The target is an mRNA interferase toxin of the RelE/StbE family, part of a type II toxin-antitoxin system from Bdellovibrionota.

Target sequence: MYAVDLSRVEKQLRKIPNEIVARLQRWARTVEEFGLPEARKVKGYHDEPLHGQRRGQRSIRLGIKWRAIYGESESDELIMVIVEEITPHDYRTK

The site spans helices, strands and loops. Target residues L6, L13, V21, L78 and M80 offer hydrophobic surface, while D5, E10, R14, R29, E32 and D76 supply charges. The binder, a 91-residue minibinder, meets this site with its first and third helices.

Starting design: MEEEEDDDDEKLKKLRKKRARLEILKEFLKSMKKSTKRFEEWVKEIKKEPENKDDSDNPKLEFLERFKENHKKIMKIIEKKIKKLERELSQ

Here is the predicted structure of the unmutated complex.
């Protein structure tokens, strides 16, 4: 079972545009209904792994300027997809 | 010399795994309780806006209400799993 945890980014959600919130919501619903593997097949999100200090985490695009960074944690058949940060910057820059 | 160490080691491994699972579930529950409380506060703020010309903020309100309800369902599942693990660890 998949659940998306947005508790760490609530303050950031208040600051982002409505259209970006809607895109995040659609992604989160896809993850919860169909699982993370199916959500990663959606090419528009550009889901890709991160490296360095964020190794084990991944990034999705919610728009030209917006990214969400997430990780996974599992216990007892529950996979929590934890959104760690929503940022207006490109984290791919060194 | 070394007859039943595999059984004892395996039993100890299982207990450690259950303890780790319990701690992760407790962190999940704590995080979701915090999130639910903050989402409730945010919903109240949106509903108080006197300039709310109708529907401009409906995407955020719809998102928050749906997320809040989903979090409540997930928290009940987590609480059941925590209780099960606590009973197993007390045996």
């Amino acid at each position: 079972m998949y659940a998306v945890d947005l508790s760490r980014v609530e303050k950031q959600l208040r600051k982002i545009p409505n259209e970006i919130v809607a895109r995040l919501q659609r992604w989160a619903r896809t993850v919860e209904e169909f699982g993370l593997p199916e959500a990663r097949k959606v090419k528009g999100y550009h889901d890709e792994p991160l490296h360095g200090q964020r190794r084990g985490q991944r990034s999705i695009r919610l728009g030209i300027k917006w990214r969400a960074i997430y990780g996974e944690s599992e216990s007892d058949e529950l996979i929590m997809v934890i959104v760690e940060e929503i940022t207006p910057h490109d984290y791919r820059t060194k | 010399m070394e007859e039943e160490e595999d059984d004892d080691d395996e039993k100890l491994k299982k207990l450690r795994k259950k303890r780790a699972r319990l701690e992760i579930l407790k962190e999940f529950l704590k995080s979701m309780k915090k999130s639910t409380k903050r989402f409730e506060e945010w919903v109240k703020e949106i509903k108080k806006e006197p300039e709310n010309k109708d529907d401009s903020d409906n995407p955020k309100l719809e998102f928050l209400e749906r997320f809040k309800e989903n979090h409540k369902k997930i928290m009940k599942i987590i609480e059941k799993k925590i209780k099960k693990l606590e009973r197993e660890l007390s045996q």

All structures and outcomes here are computed predictions, not laboratory measurements. Each trial mutates the incumbent, the best design so far, and its mutations carry forward only if they improve on it.

Is the variant with F to W at position 39 a weaker or stronger partner for the target? Weaker, the prediction suggests. On the binder's first helix, F39 rests against target L6 and E10, and tryptophan keeps both contacts. The larger ring may fit less comfortably, but the contacts alone do not explain the decline.

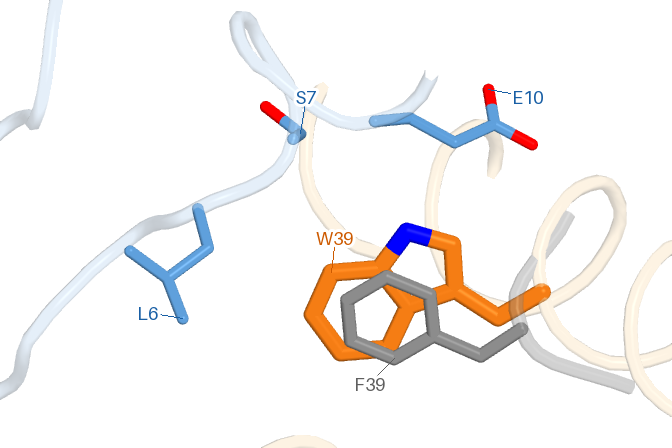
F to W at position 39 near target L6, S7 and E10, with the old side chain gray, the new one orange and target residues blue. These views use one predicted model apiece and draw its polar contacts as dashes; a bond that most other predictions lack is treated as absent in the text.

What is F to Q at position 39 likely to do to binding? It is expected to diminish it. Glutamine forms a hydrogen bond with target E10 but gives up the packing against L6. Together with the tryptophan result, this suggests a preference for a hydrophobic group of about phenylalanine's size.

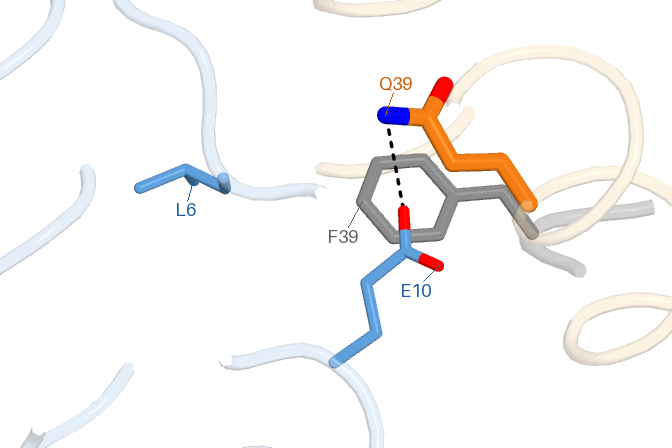
F to Q at position 39, with target L6 and E10.

Tighter or looser binding after F to Y at position 28? Looser, as modelled. In the first helix, F28 lies across target S73, L78 and M80, whereas tyrosine retains only M80. Binder R21 loses its bonds to target S75 and D76, and binder L25 leaves D76, although binder K81 gains a salt bridge there. The added hydroxyl probably suits this largely nonpolar patch poorly.

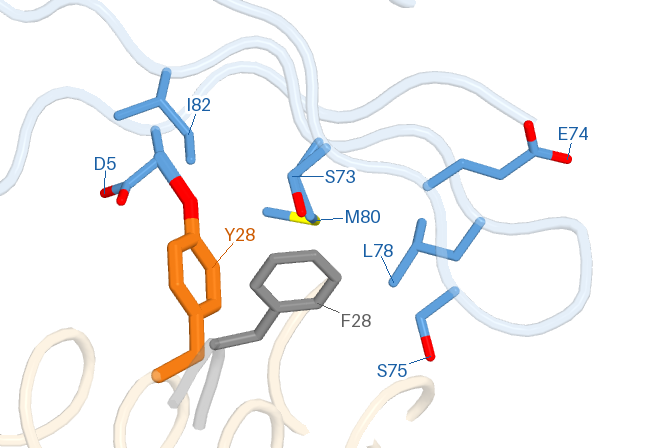
F to Y at position 28, with target S73, L78 and M80 among its neighbors.

Is binding preserved with L to F at position 25 and F to H at position 67? No, it is predicted to fall. Binder L25 touches target S75 and D76, while binder F67, on the third helix, touches target L6. Neither replacement can be placed reliably, and the effects of the two cannot be separated.

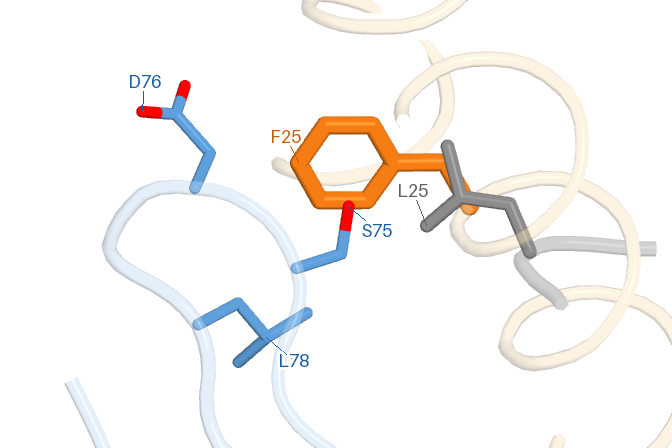
L to F at position 25, beside target S75, D76 and L78.

Does I to L at position 46 compromise recognition of the target? No, predicted recognition is essentially unaffected. Neither side chain keeps up contact with the target from this first-helix position, which may be why the swap matters so little.

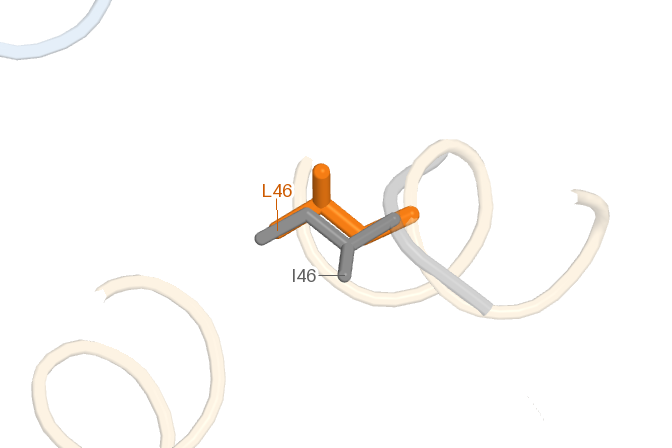
I to L at position 46, with no target residue near enough to draw.

Does F to M at position 67 make a weaker or stronger partner? Apparently neither, by the prediction. Methionine only grazes target V4, L6 and E32, where the ring leans on L6, and binder F39 loses touch with target E10. A flexible nonpolar chain seems an adequate substitute.

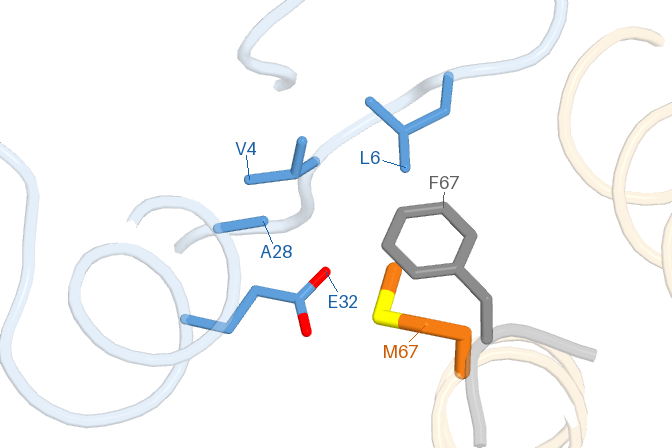
F to M at position 67, among target V4, L6, A28 and E32.

What are L to Y at position 25 and E to Q at position 45 likely to do to binding? They are expected to diminish it greatly. In the incumbent, L25 sits against target S75 and D76, and E45 forms a salt bridge with target R14. Extra bulk or the missing charge could be responsible, but the placement of both new side chains is too uncertain to tell.

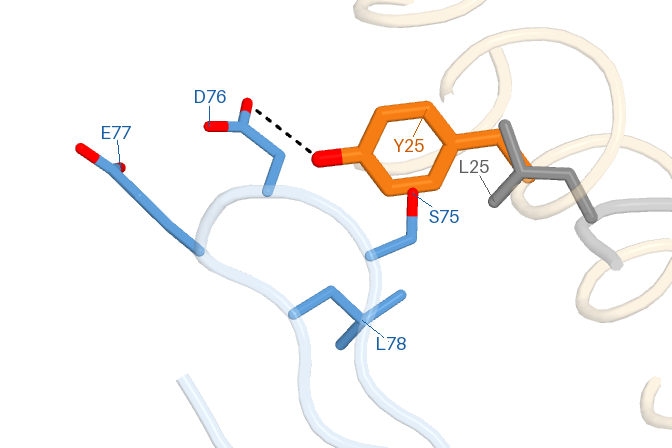
L to Y at position 25, near target S75, D76, E77 and L78.

Tighter or looser after F to L at position 28 and I to K at position 74? Far looser, in the prediction. One mutation shrinks the group covering target L78 and M80, and the other puts a charge where the binder's third helix meets target A3. Either could spoil hydrophobic packing, though neither new residue has a dependable modelled position.

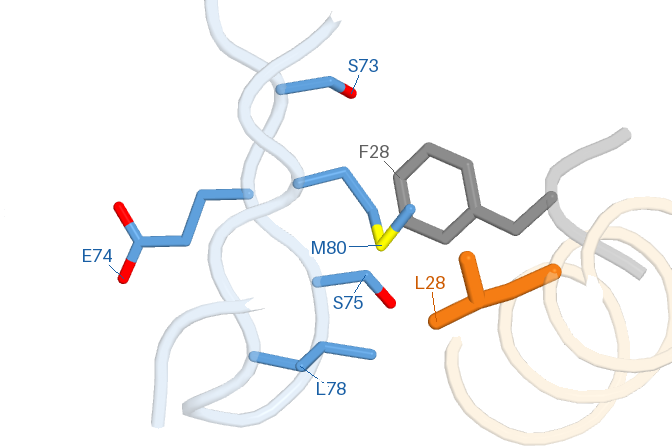
F to L at position 28, with target residues including S73, L78 and M80.

Is binding preserved with R to Q at position 21 and S to N at position 31? Yes, predicted binding is essentially preserved. Along the first helix, Q21 keeps a backbone hydrogen bond to target S75 but lacks the salt bridge to D76, which binder L25 also stops touching. Asparagine trades serine's hydrogen bonds to target D5 and S7 for glancing contact. The lost polar links appear dispensable here.

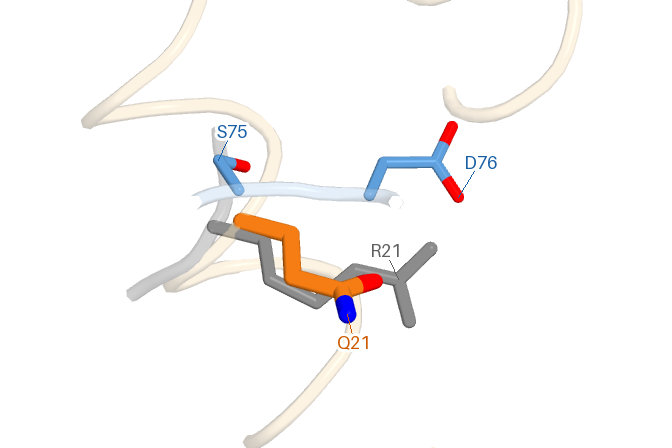
R to Q at position 21, beside target S75 and D76.

Does S to D at position 31 compromise recognition? No, computed recognition is about the same. The hydrogen bonds to target D5 and S7 disappear, and the new carboxylate sits near the negative charge of D5. That would ordinarily be unfavorable, so the contacts leave this tolerance unexplained.

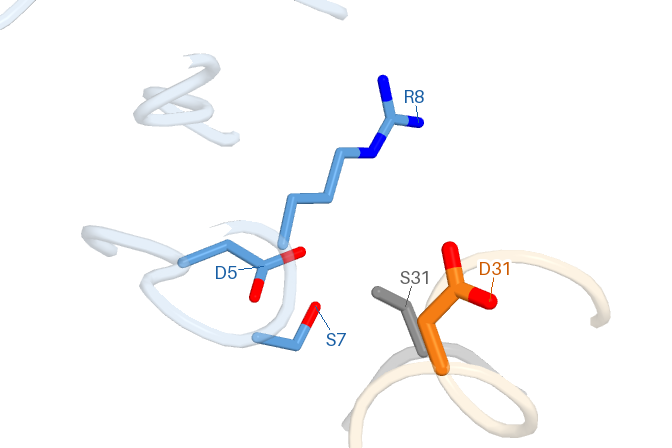
S to D at position 31, near target D5, S7 and R8.

Is the variant with L to H at position 25 and S to N at position 31 a weaker or stronger partner? Weaker, it appears from the prediction. Histidine keeps target S75 but loses D76, and asparagine merely brushes target S7. Binder R21, M32 and F63 lose links to target S75, M80 and L6 respectively, despite new contacts from binder R66 and K81. Since N31 is tolerated in an earlier pairing, histidine is the likelier cause, though it is not tested alone.

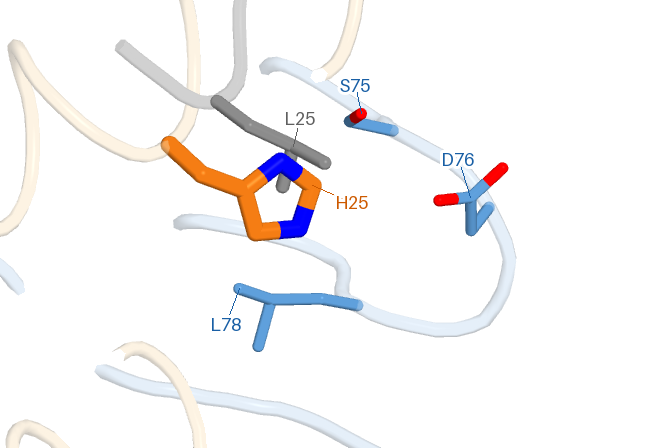
L to H at position 25, with target S75, D76 and L78.

What are M to R at position 32 and F to Y at position 67 likely to do to binding? Likely nothing, as modelled. Arginine, on the first helix, keeps the contact with target M80 and adds a salt bridge to D5, while binder S31 loses its bond to that aspartate. Tyrosine stays against target L6 and hydrogen-bonds to its backbone. The new bonds may only repay the cost of shedding water.

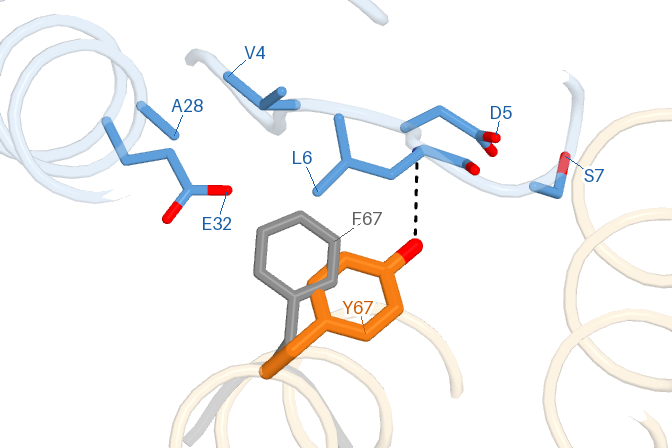
F to Y at position 67, with target V4, L6 and A28 among its neighbors.

Tighter or looser after S to N at position 31 and R to Y at position 66? Tighter, by the prediction, and this variant becomes the incumbent. On the third helix, R66 holds a positive charge close to target R29. Tyrosine still lies against R29, without the repulsion, and hydrogen-bonds to target E32. Binder F63 and F67 also gain packing with target L24 and A28 respectively. Binder N31 only skims target D5 and S7, so tyrosine plausibly contributes more, but the trial does not isolate it.

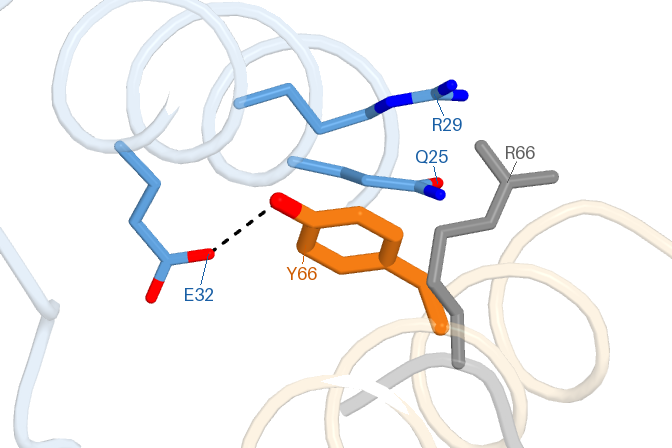
R to Y at position 66, facing target Q25, R29 and E32.

Is binding preserved with E to K at position 23 and W to L at position 42? No, it is predicted to drop sharply. Both sit in the first helix, where position 23 has no lasting target contact before or after. Binder W42 covers target L13 and R14, but leucine reaches only R14. Losing the broad ring is a plausible cause, although the charge reversal may contribute.

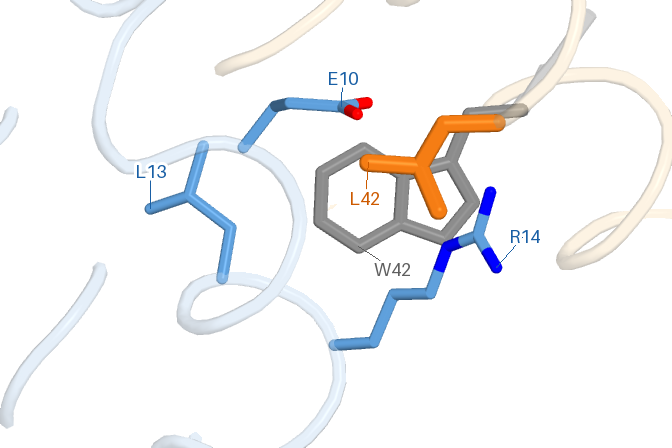
W to L at position 42, beside target E10, L13 and R14.

Do N to T at position 31 and I to V at position 74 compromise recognition? Yes, predicted recognition suffers. Threonine touches target D5 and S7 only lightly, as asparagine does, and valine still meets target A3. Binder F39 loses its packing against target L6, which may matter, but the contacts point to neither mutation in particular.

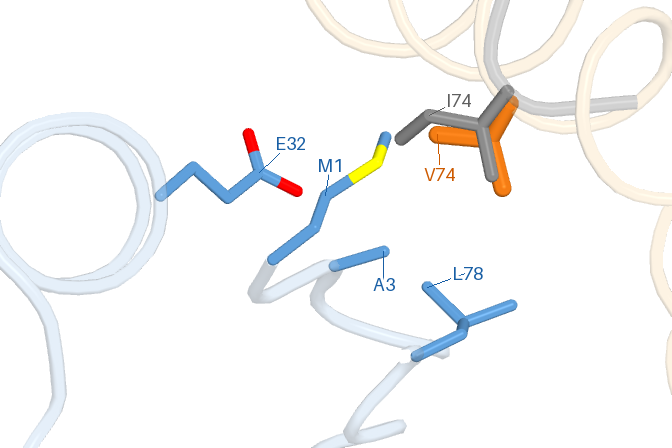
I to V at position 74, near target M1, A3, E32 and L78.

Does I to V at position 77 make a weaker or stronger partner? Neither, the prediction indicates. This third-helix residue still rests on target M1, and binder I74 now reaches M1 too, perhaps making up for the missing methyl group. The incumbent keeps isoleucine.

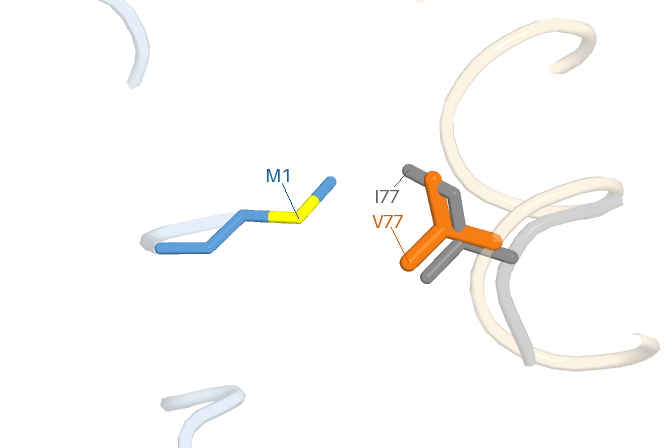
I to V at position 77, next to target M1.

What are M to Y at position 32 and K to N at position 81 likely to do to binding? A large loss is expected. Tyrosine retains target M80, leans on D5 and bonds to the backbone of V4. Asparagine, however, scarcely reaches target D76, losing lysine's hydrogen bond to its backbone. Binder R21, I24 and L25 also lose contacts with target S75 or D76, suggesting that a loosened hold there outweighs the gains.

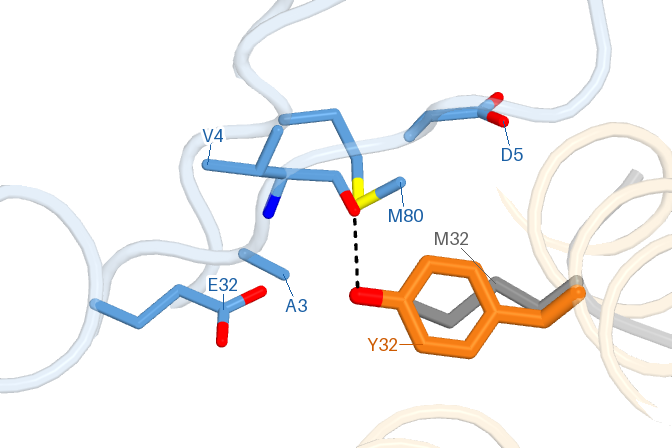
M to Y at position 32, with target residues including V4, D5 and M80.

Tighter or looser after F to H at position 28? Much looser, as computed. Phenylalanine spans target S73, E74, L78 and M80, while histidine makes no sustained contact. Binder R21 loses its bond to target S75, and binder L25 leaves both S75 and D76. As with tyrosine, a more polar ring seems to unseat this stretch of helix.

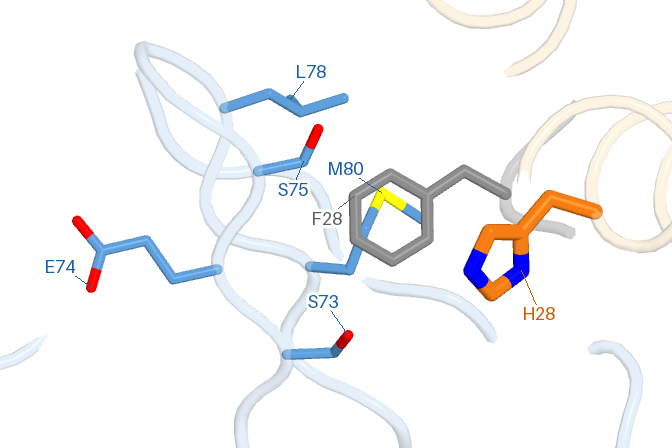
F to H at position 28, near target S73, E74, S75, L78 and M80.

Is binding preserved with N to R at position 70? Preserved and improved, according to the prediction, making this the new incumbent. On the third helix, asparagine's hydrogen bond to target E32 gives way to a salt bridge and packing against the same glutamate. Binder Y66 gains contact with target Q25, while binder H71 loses a bond to the backbone of target V4. A long, positive side chain probably complements this acidic spot better.

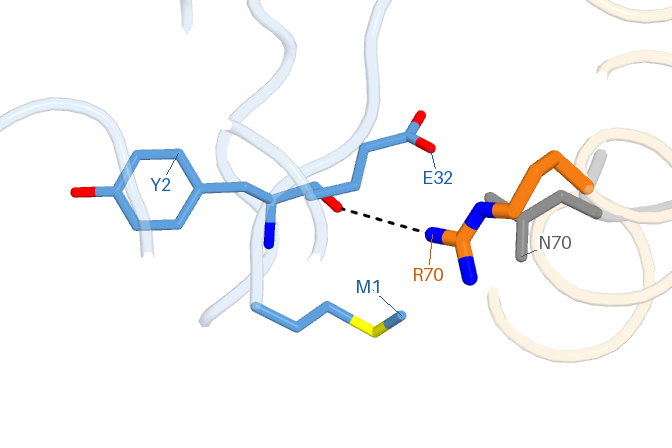
N to R at position 70, with target M1, Y2 and E32.

Which design is best overall? It is the one carrying S to N at position 31, R to Y at position 66 and N to R at position 70. It is predicted to bind far better than the starting design, and its interface is modelled with confidence.

Final design: MEEEEDDDDEKLKKLRKKRARLEILKEFLKNMKKSTKRFEEWVKEIKKEPENKDDSDNPKLEFLEYFKERHKKIMKIIEKKIKKLERELSQ

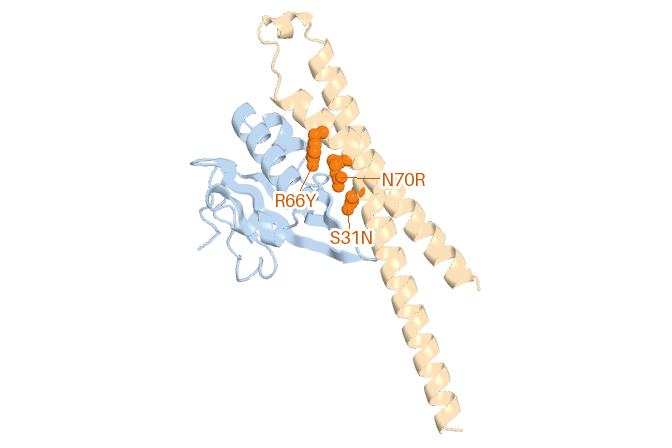
The whole final complex, with the target pale blue, the binder pale orange and side chains that differ from the start as orange spheres.

What does this target want from a binder? The predictions favor nonpolar aromatic anchors: binder F28 on target L78 and M80, binder F39 on target L6 and L13, and probably binder W42 across target L13 and R14. Binder F63, never mutated, packs broadly around target V21, while binder L25 and K81 appear to help hold target D76. Near target R29 and E32, the favored arrangement is a neutral, hydrogen-bonding tyrosine at binder position 66 and a positive arginine at 70.

Binder positions 31, 46, 67 and 77 tolerate some substitutions. The predictions argue against polar rings at 28 and a larger or polar residue at 39. More tentatively, because the evidence comes from paired mutations, they disfavor rings at 25, smaller side chains at 42 and 81, replacing isoleucine at 74, and a positive charge at 66.